Binding this FeS cluster biogenesis domain-containing protein from Bacillaceae means satisfying two kinds of chemistry at once. The site has aromatic side chains that invite close packing, and beside them acidic and basic groups that are costly to bury without a partner.

The target sequence is MKLEISQEAAQWYKEELELQANQSLRLFVRYGGVGGLQPGFSLAVKPEQPKEPLTQTSKEEITFYIEEEDSWYFDGHDLTVKYDASLDEPSFDYNETA

The starting nanobody is QVQLQESGGGLVQAGGSLRLSCAASGSGYRVYLTGWYRQAPGKEREFVAGISSRDDIDYADSVKGRFTISRDNDTVYLQMNSLKPEDTAVYYCAAVFIGYSDSRKYPHYWGQGTQVTVSS

Backbone model:
Amino acid sequence: MKLEISQEAAQWYKEELELQANQSLRLFVRYGGVGGLQPGFSLAVKPEQPKEPLTQTSKEEITFYIEEEDSWYFDGHDLTVKYDASLDEPSFDYNETA
Amino acid sequence: QVQLQESGGGLVQAGGSLRLSCAASGSGYRVYLTGWYRQAPGKEREFVAGISSRDDIDYADSVKGRFTISRDNDTVYLQMNSLKPEDTAVYYCAAVFIGYSDSRKYPHYWGQGTQVTVSS
């Protein structure tokens, strides 16, 4: 499973959450929400140090990562985090791993 | 094998309170996510509240400020205050488990449901 984030999305999170250089942002699975890959679940984000990262990437001096305990959610998909300029917010694109 | 046991439903007058419990157990597994859903007659099942093993909490907008989810070891509680007739539904506990030695094992279970009835 691969995690990618655009520079624009990373900048949005850095500003919105007032992140400092070298902080880590976890993408994690929760019950509820809309627009998730699996029905009844969605992704959320929070500042948190990694414990056992499945995958990670760095942009704008922030580490974005997914933990091993969330791997079941992605079920053969990769995640690309983009910026949606029309909504002025990040968006999650789930793409099947080739 | 894993098990979920709900309890605490019943009949209450509007403005009253109830506390639901969801006890989860399973040999070789830990609870990763627990959630409460509800289904009123003729409606779709809807999310109410969720809590993770790291105590990340989420609520549906319709219950924020009135309901509180909490966790004590393997038991998750839903404290429901200021109940309204529209809260009348069957409340279901759901949980995702994860294997201690194999994190690729993540059984997802639903409870049998407990009836909550709020009279006006």
């Amino acid at each position: 499973m691969k995690l990618e984030i655009s520079q624009e999305a990373a900048q949005w999170y850095k500003e919105e959450l007032e992140l400092q250089a070298n902080q880590s942002l976890r993408l994690f699975v929760r019950y509820g929400g809309v627009g998730g890959l699996q029905p009844g679940f969605s992704l959320a984000v929070k500042p948190e140090q990694p414990k056992e990262p499945l995958t990670q990437t760095s942009k704008e001096e922030i580490t974005f990562y997914i933990e091993e305990e969330d791997s079941w959610y992605f079920d053969g998909h990769d995640l690309t985090v983009k910026y949606d300029a029309s909504l002025d917010e990040p968006s999650f694109d789930y793409n099947e791993t080739a | 094998q894993v098990q979920l046991q709900e309890s605490g439903g019943g009949l209450v007058q509007a403005g009253g309170s109830l506390r639901l419990s969801c006890a989860a157990s399973g040999s070789g597994y830990r609870v990763y996510l627990t959630g409460w859903y509800r289904q009123a007659p003729g409606k779709e099942r809807e999310f109410v509240a969720g809590i993770s093993s790291r105590d990340d909490i989420d609520y549906a907008d319709s219950v924020k400020g009135r309901f509180t989810i909490s966790r004590d070891n393997d038991t998750v509680y839903l404290q429901m205050n200021s109940l309204k007739p529209e809260d009348t539904a069957v409340y279901y506990c759901a949980a995702v488990f994860i294997g201690y030695s194999d994190s690729r094992k993540y059984p997802h279970y639903w409870g049998q449901g407990t009836q909550v009835t709020v009279s006006s």

Residues are numbered sequentially along each chain, not by an antibody scheme. All structures and outcomes here come from computed models of the interface, and none is measured.

At the start, the binder's Leu33, Tyr37, Phe47, Val96, Tyr106 and His108 share the work of covering target Tyr31, Phe41 and Trp72. Binder Arg30, Arg54, Asp56 and Asp58 make the salt bridges. This design is the first incumbent, the best so far, and each mutant is built on the incumbent and compared with it.

The mutant p.Thr34Arg/p.Gly35Asp comes out far behind in the prediction. Both original CDR1 residues only graze target Tyr31, and their replacements yield no reliable binding pose. Two larger, charged side chains may be hard to accommodate so near an aromatic contact.

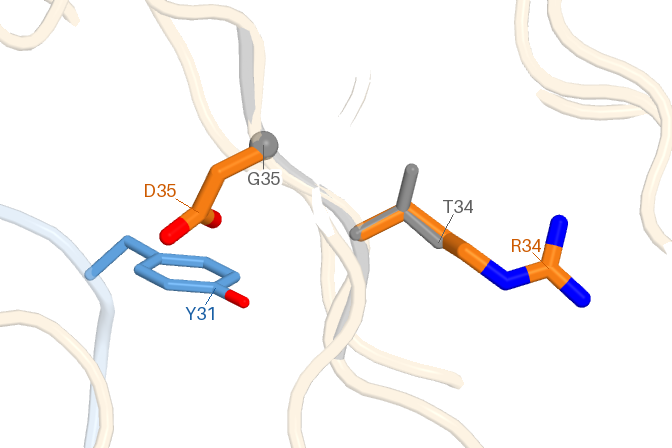
Mutations p.Thr34Arg/p.Gly35Asp near target Tyr31, overlaid on the incumbent's pose, with old side chains gray, new ones orange and target residues blue. Each close-up shows one of several predicted models, with close polar atoms joined by dashes; the text follows the consensus of the predictions, so the two can differ.

With p.Tyr32Trp/p.Asp58Ser, the prediction puts the design far behind. Binder Tyr32 hydrogen-bonds to target Arg26 and Asp70 while lying against Glu69 and Trp72, and Asp58 in CDR2 pairs with target Arg30. Tryptophan lacks the hydroxyl and serine the charge, so either could explain the uncertain placement.

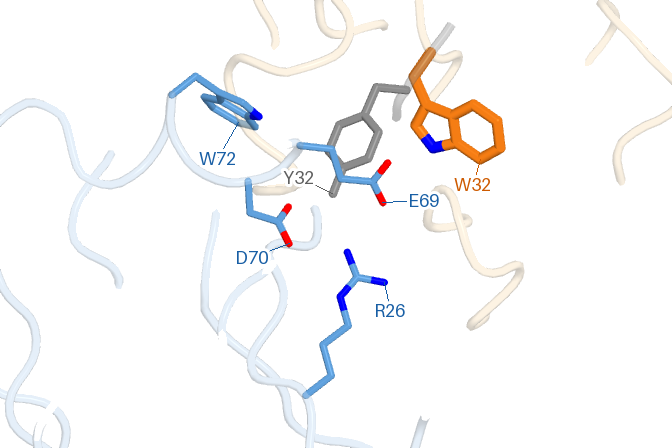
Mutation p.Tyr32Trp overlaid among target Arg26, Glu69, Asp70 and Trp72.

Next, p.Arg30His/p.Leu33Ile finishes far behind. Histidine is a short, mostly neutral substitute for the binder arginine that reaches target Glu69. Isoleucine stays hydrophobic but branches nearer the backbone, which may spoil Leu33's fit against target Tyr31, Phe41 and Trp72.

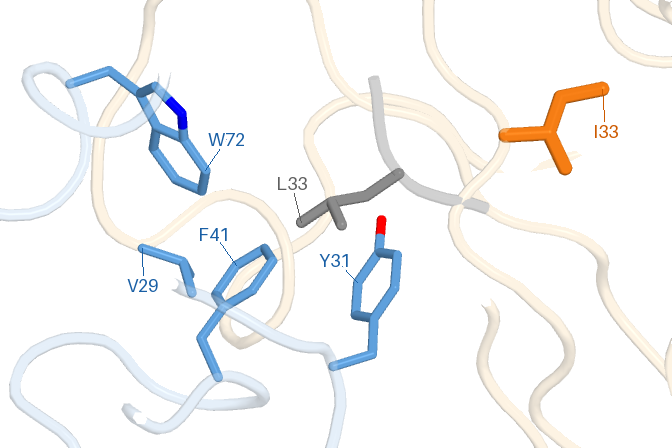
Mutation p.Leu33Ile overlaid beside target Tyr31, Phe41 and Trp72.

The pair p.Tyr32Trp/p.Tyr106Leu also trails by a wide margin. The two binder tyrosines, in CDR1 and CDR3, both rest on target Trp72. Altering two of that ring's neighbours together plausibly disrupts its packing, though there is no dependable model to inspect.

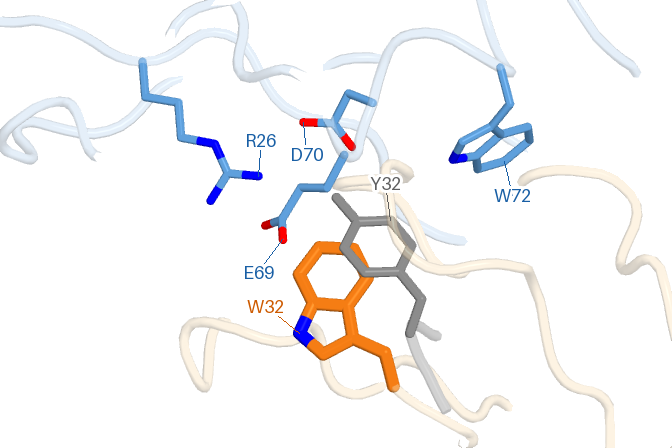
Mutation p.Tyr32Trp overlaid near target Arg26, Glu69, Asp70 and Trp72.

For p.Arg30Lys/p.Tyr32His, the prediction is about level, and the incumbent stays. Binder Lys30 keeps the charge but makes no persistent contact, forfeiting the bridge to target Glu69. His32 gives up target Arg26, still packs against Glu69 and Trp72, and hydrogen-bonds to Asp70, Trp72 and the Glu69 backbone. Gains and losses may cancel, or both changes may matter little.

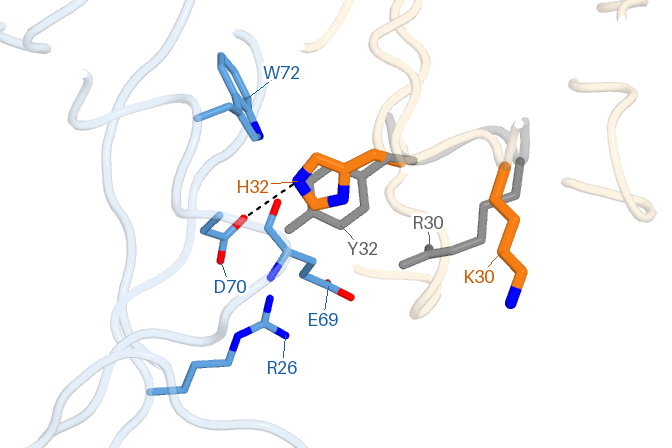
Mutations p.Arg30Lys/p.Tyr32His with target Arg26, Glu69, Asp70 and Trp72.

The mutant p.Asp58Tyr/p.Ala94Gly lands far behind. Binder Ala94 only brushes target Tyr31, whereas Asp58 holds a salt bridge to target Arg30. Trading that carboxylate for a bulky ring is the likelier liability, although glycine could also loosen the base of CDR3.

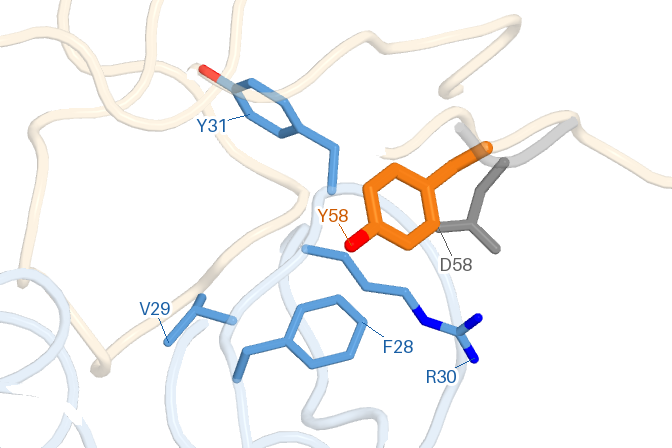
Mutation p.Asp58Tyr overlaid near target Phe28, Arg30 and Tyr31.

A large predicted drop follows p.Arg30Leu/p.Tyr106Leu. Leucine at binder position 30 cannot pair with target Glu69, and at 106 it offers Trp72 no aromatic face. Since the lysine mutant loses the same bridge and stays level, suspicion leans toward position 106.

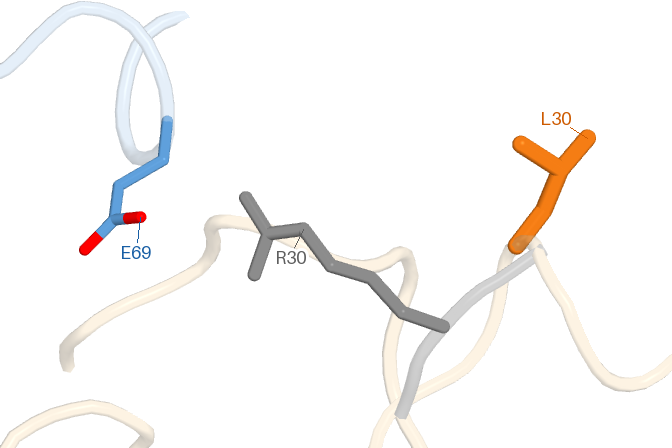
Mutation p.Arg30Leu overlaid beside target Glu69.

The combination p.Tyr32Ser/p.Ile98Phe comes out well behind, by a large gap. Serine at binder position 32 is probably too short to reproduce tyrosine's contacts around target Asp70 and Trp72. Phenylalanine meanwhile adds bulk in CDR3 where Ile98 just skims target Glu69.

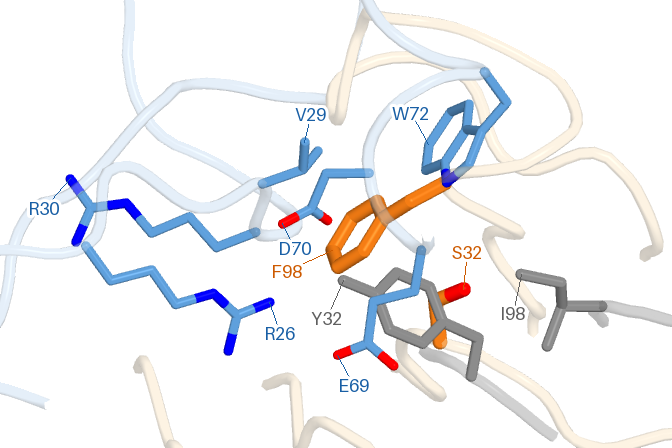
Mutations p.Tyr32Ser/p.Ile98Phe overlaid near target Arg26, Glu69, Asp70 and Trp72.

The prediction places p.Asp58Leu/p.Tyr106Gly far behind. Leucine roughly matches aspartate's shape but offers target Arg30 no countercharge, and glycine removes the binder ring that meets target Trp72. Two separate supports go at once, and no pose emerges clearly.

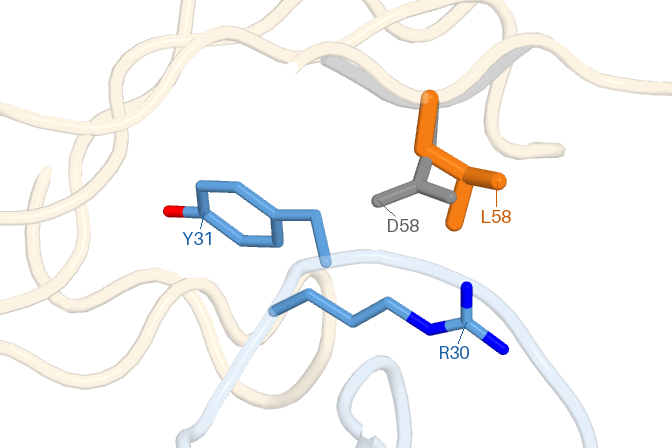
Mutation p.Asp58Leu overlaid beside target Arg30 and Tyr31.

Likewise, p.Ala95Tyr/p.Tyr106Val falls far behind. Binder Ala95 hydrogen-bonds to target Tyr31 through its backbone, so a large side chain there could displace the bond. Valine probably lacks the reach of binder Tyr106 toward target Trp72.

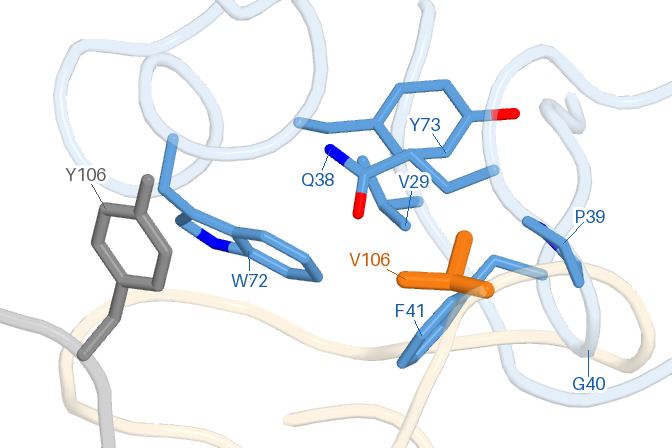
Mutation p.Tyr106Val overlaid near target Gln38, Phe41 and Trp72.

With p.Leu33Tyr/p.Arg54Val, the design is again far behind. Binder Arg54 lies close to the like-charged target Arg26 and Lys51, but it also bridges to Glu48, Glu67 and Glu69, which valine cannot do. Tyrosine may additionally crowd the aromatic patch that binder Leu33 occupies.

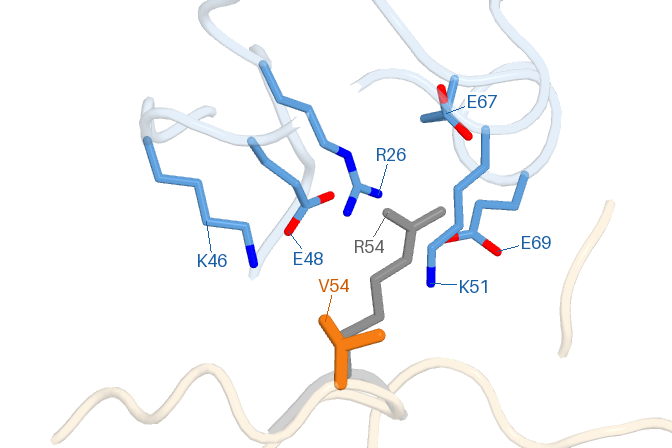
Mutation p.Arg54Val overlaid among target Arg26, Glu48, Lys51, Glu67 and Glu69.

The mutant p.Asp58Tyr/p.Tyr106Trp ends up far behind. Tryptophan keeps an aromatic binder residue available to target Trp72, but the charge partner of target Arg30 is gone. With no trustworthy pose, an ill-fitting indole cannot be distinguished from the missing salt bridge.

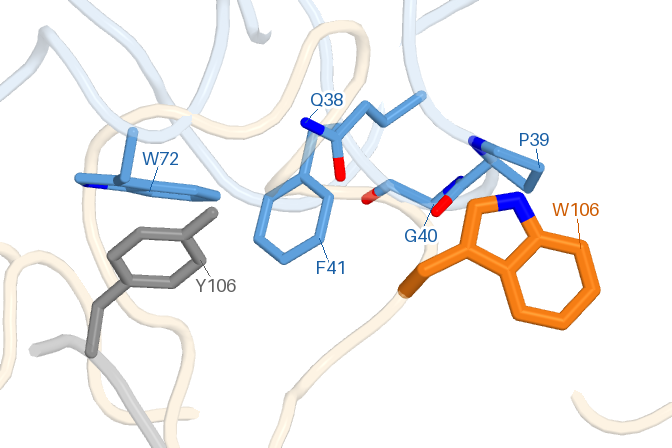
Mutation p.Tyr106Trp overlaid near target Gln38, Phe41 and Trp72.

For p.Tyr32Asn/p.Tyr106Asn, the predicted deficit is also large. Small amides replace both binder rings that touch target Trp72. They can hydrogen-bond but cover much less surface, and the pair does not reveal which position minds the loss.

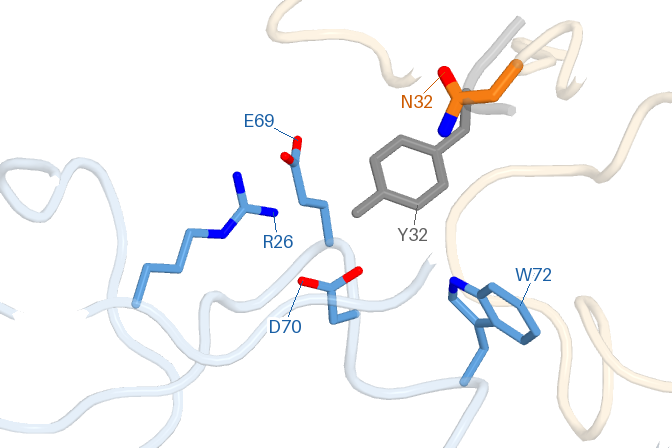
Mutation p.Tyr32Asn overlaid beside target Arg26, Glu69, Asp70 and Trp72.

The mutant p.Tyr32His/p.Ser103Pro comes out ahead in the prediction and becomes the incumbent. Binder His32 keeps the packing on target Glu69 and Trp72 and the hydrogen bond to Asp70, exchanging the bond to Arg26 for one to the Glu69 backbone. Pro103 has no lasting contact where serine grazed target Glu68, and binder Arg30 loses its salt bridge. The contacts do not readily explain the gain, though proline might stiffen CDR3 usefully.

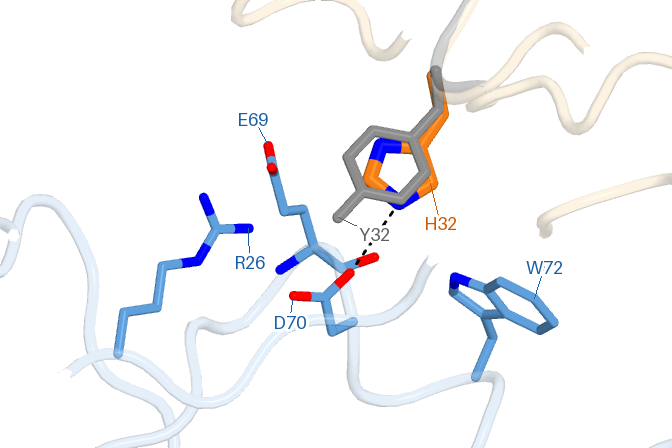
Mutation p.Tyr32His with target Arg26, Glu69, Asp70 and Trp72.

Against this incumbent, p.His32Ser/p.Gly35Lys comes out far behind. Serine removes the binder ring that meets target Glu69, Asp70 and Trp72, while lysine puts a long, charged chain near target Tyr31. Each echoes an earlier setback at its position, but neither is tested alone.

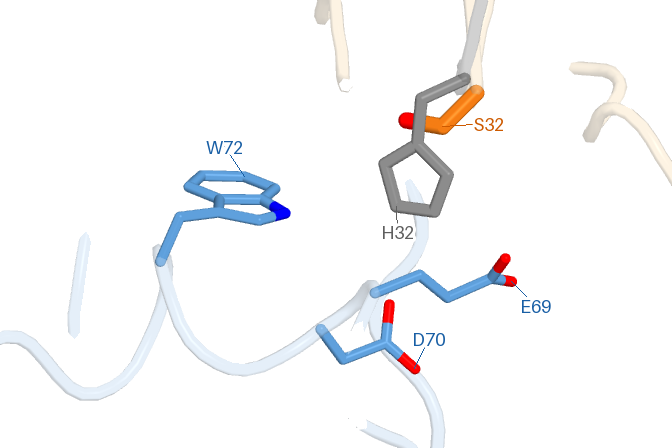
Mutation p.His32Ser overlaid near target Glu69, Asp70 and Trp72.

The prediction leaves p.His32Tyr/p.Lys105Tyr behind. The restored binder Tyr32 makes the same contacts as histidine, and position 105 engages the target neither before nor after. Binder Tyr37 and Tyr106 even gain hydrogen bonds to the backbone of target Gly32 and Glu69, respectively, so the contacts leave this decline unexplained.

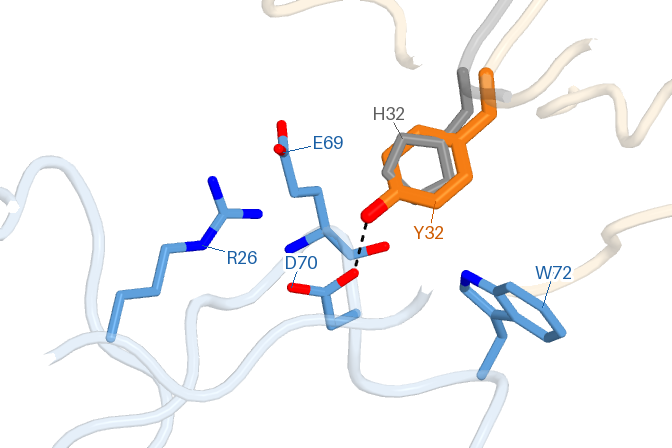
Mutation p.His32Tyr with target Arg26, Glu69, Asp70 and Trp72.

The pair p.His32Asn/p.Pro107Val comes out far ahead and takes over as incumbent. Binder Asn32 replaces histidine's several contacts with a hydrogen bond to target Trp72, and Val107, like the proline, stays off the target. Elsewhere, binder Leu33 now packs against target Arg30, Ile98 against Trp72 and Pro103 against Glu68, while Ala94 leaves Tyr31. A smaller residue 32 or a freer CDR3 backbone may let the loops settle closer. Asparagine's success here also points to the loss of Tyr106 as the trouble in p.Tyr32Asn/p.Tyr106Asn, although the backgrounds differ.

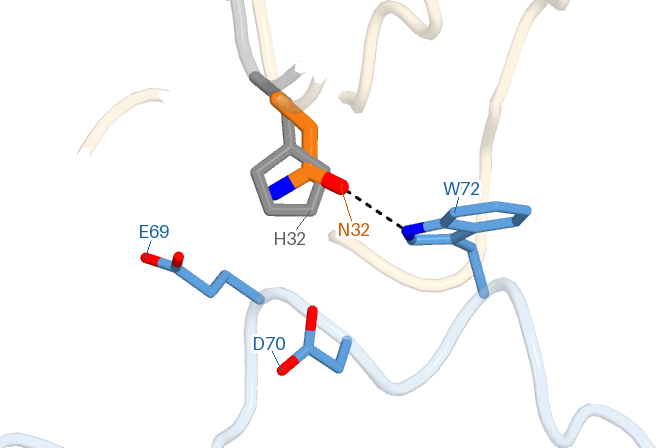
Mutation p.His32Asn with target Glu69, Asp70 and Trp72.

The best design overall thus carries p.Tyr32Asn/p.Ser103Pro/p.Pro107Val. It is far ahead of the start in the prediction, with a confidently modelled interface.

Its sequence is QVQLQESGGGLVQAGGSLRLSCAASGSGYRVNLTGWYRQAPGKEREFVAGISSRDDIDYADSVKGRFTISRDNDTVYLQMNSLKPEDTAVYYCAAVFIGYSDPRKYVHYWGQGTQVTVSS

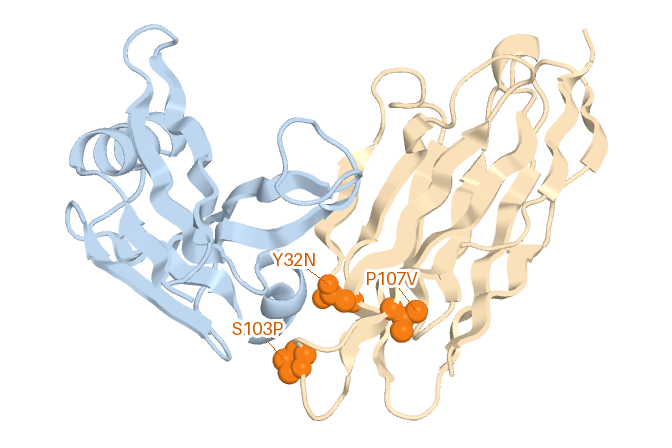
The final complex, with the target pale blue, the binder pale orange and side chains that differ from the start as orange spheres.

The predictions favor a binder that covers target Tyr31, Phe41 and Trp72 with aliphatic side chains at 33, 96 and 98 and rings at 37, 47, 106 and 108. In the final model, binder Tyr106 also hydrogen-bonds to target Gln38, while His108 and the Ala95 backbone bond to target Tyr31. Around this core they favor complementary charge: binder Arg54 facing target Glu48, Glu67 and Glu69, binder Asp56 facing Lys46, and binder Asp58 facing target Arg30. Binder Arg30 pairs with target Glu69 again in the final model, but that bridge appears dispensable.

At binder position 32, the favored residues are polar and medium-sized, histidine alongside Pro103 and especially asparagine with Val107 added. Serine and tryptophan appear there only in mutants that fall far behind. The predictions also argue against replacing binder Leu33, Asp58 or Tyr106, putting charge at 34 or 35, enlarging Ala95, or stripping the charge from Arg54. Because every mutant carries two mutations, these preferences remain inferences from pairs.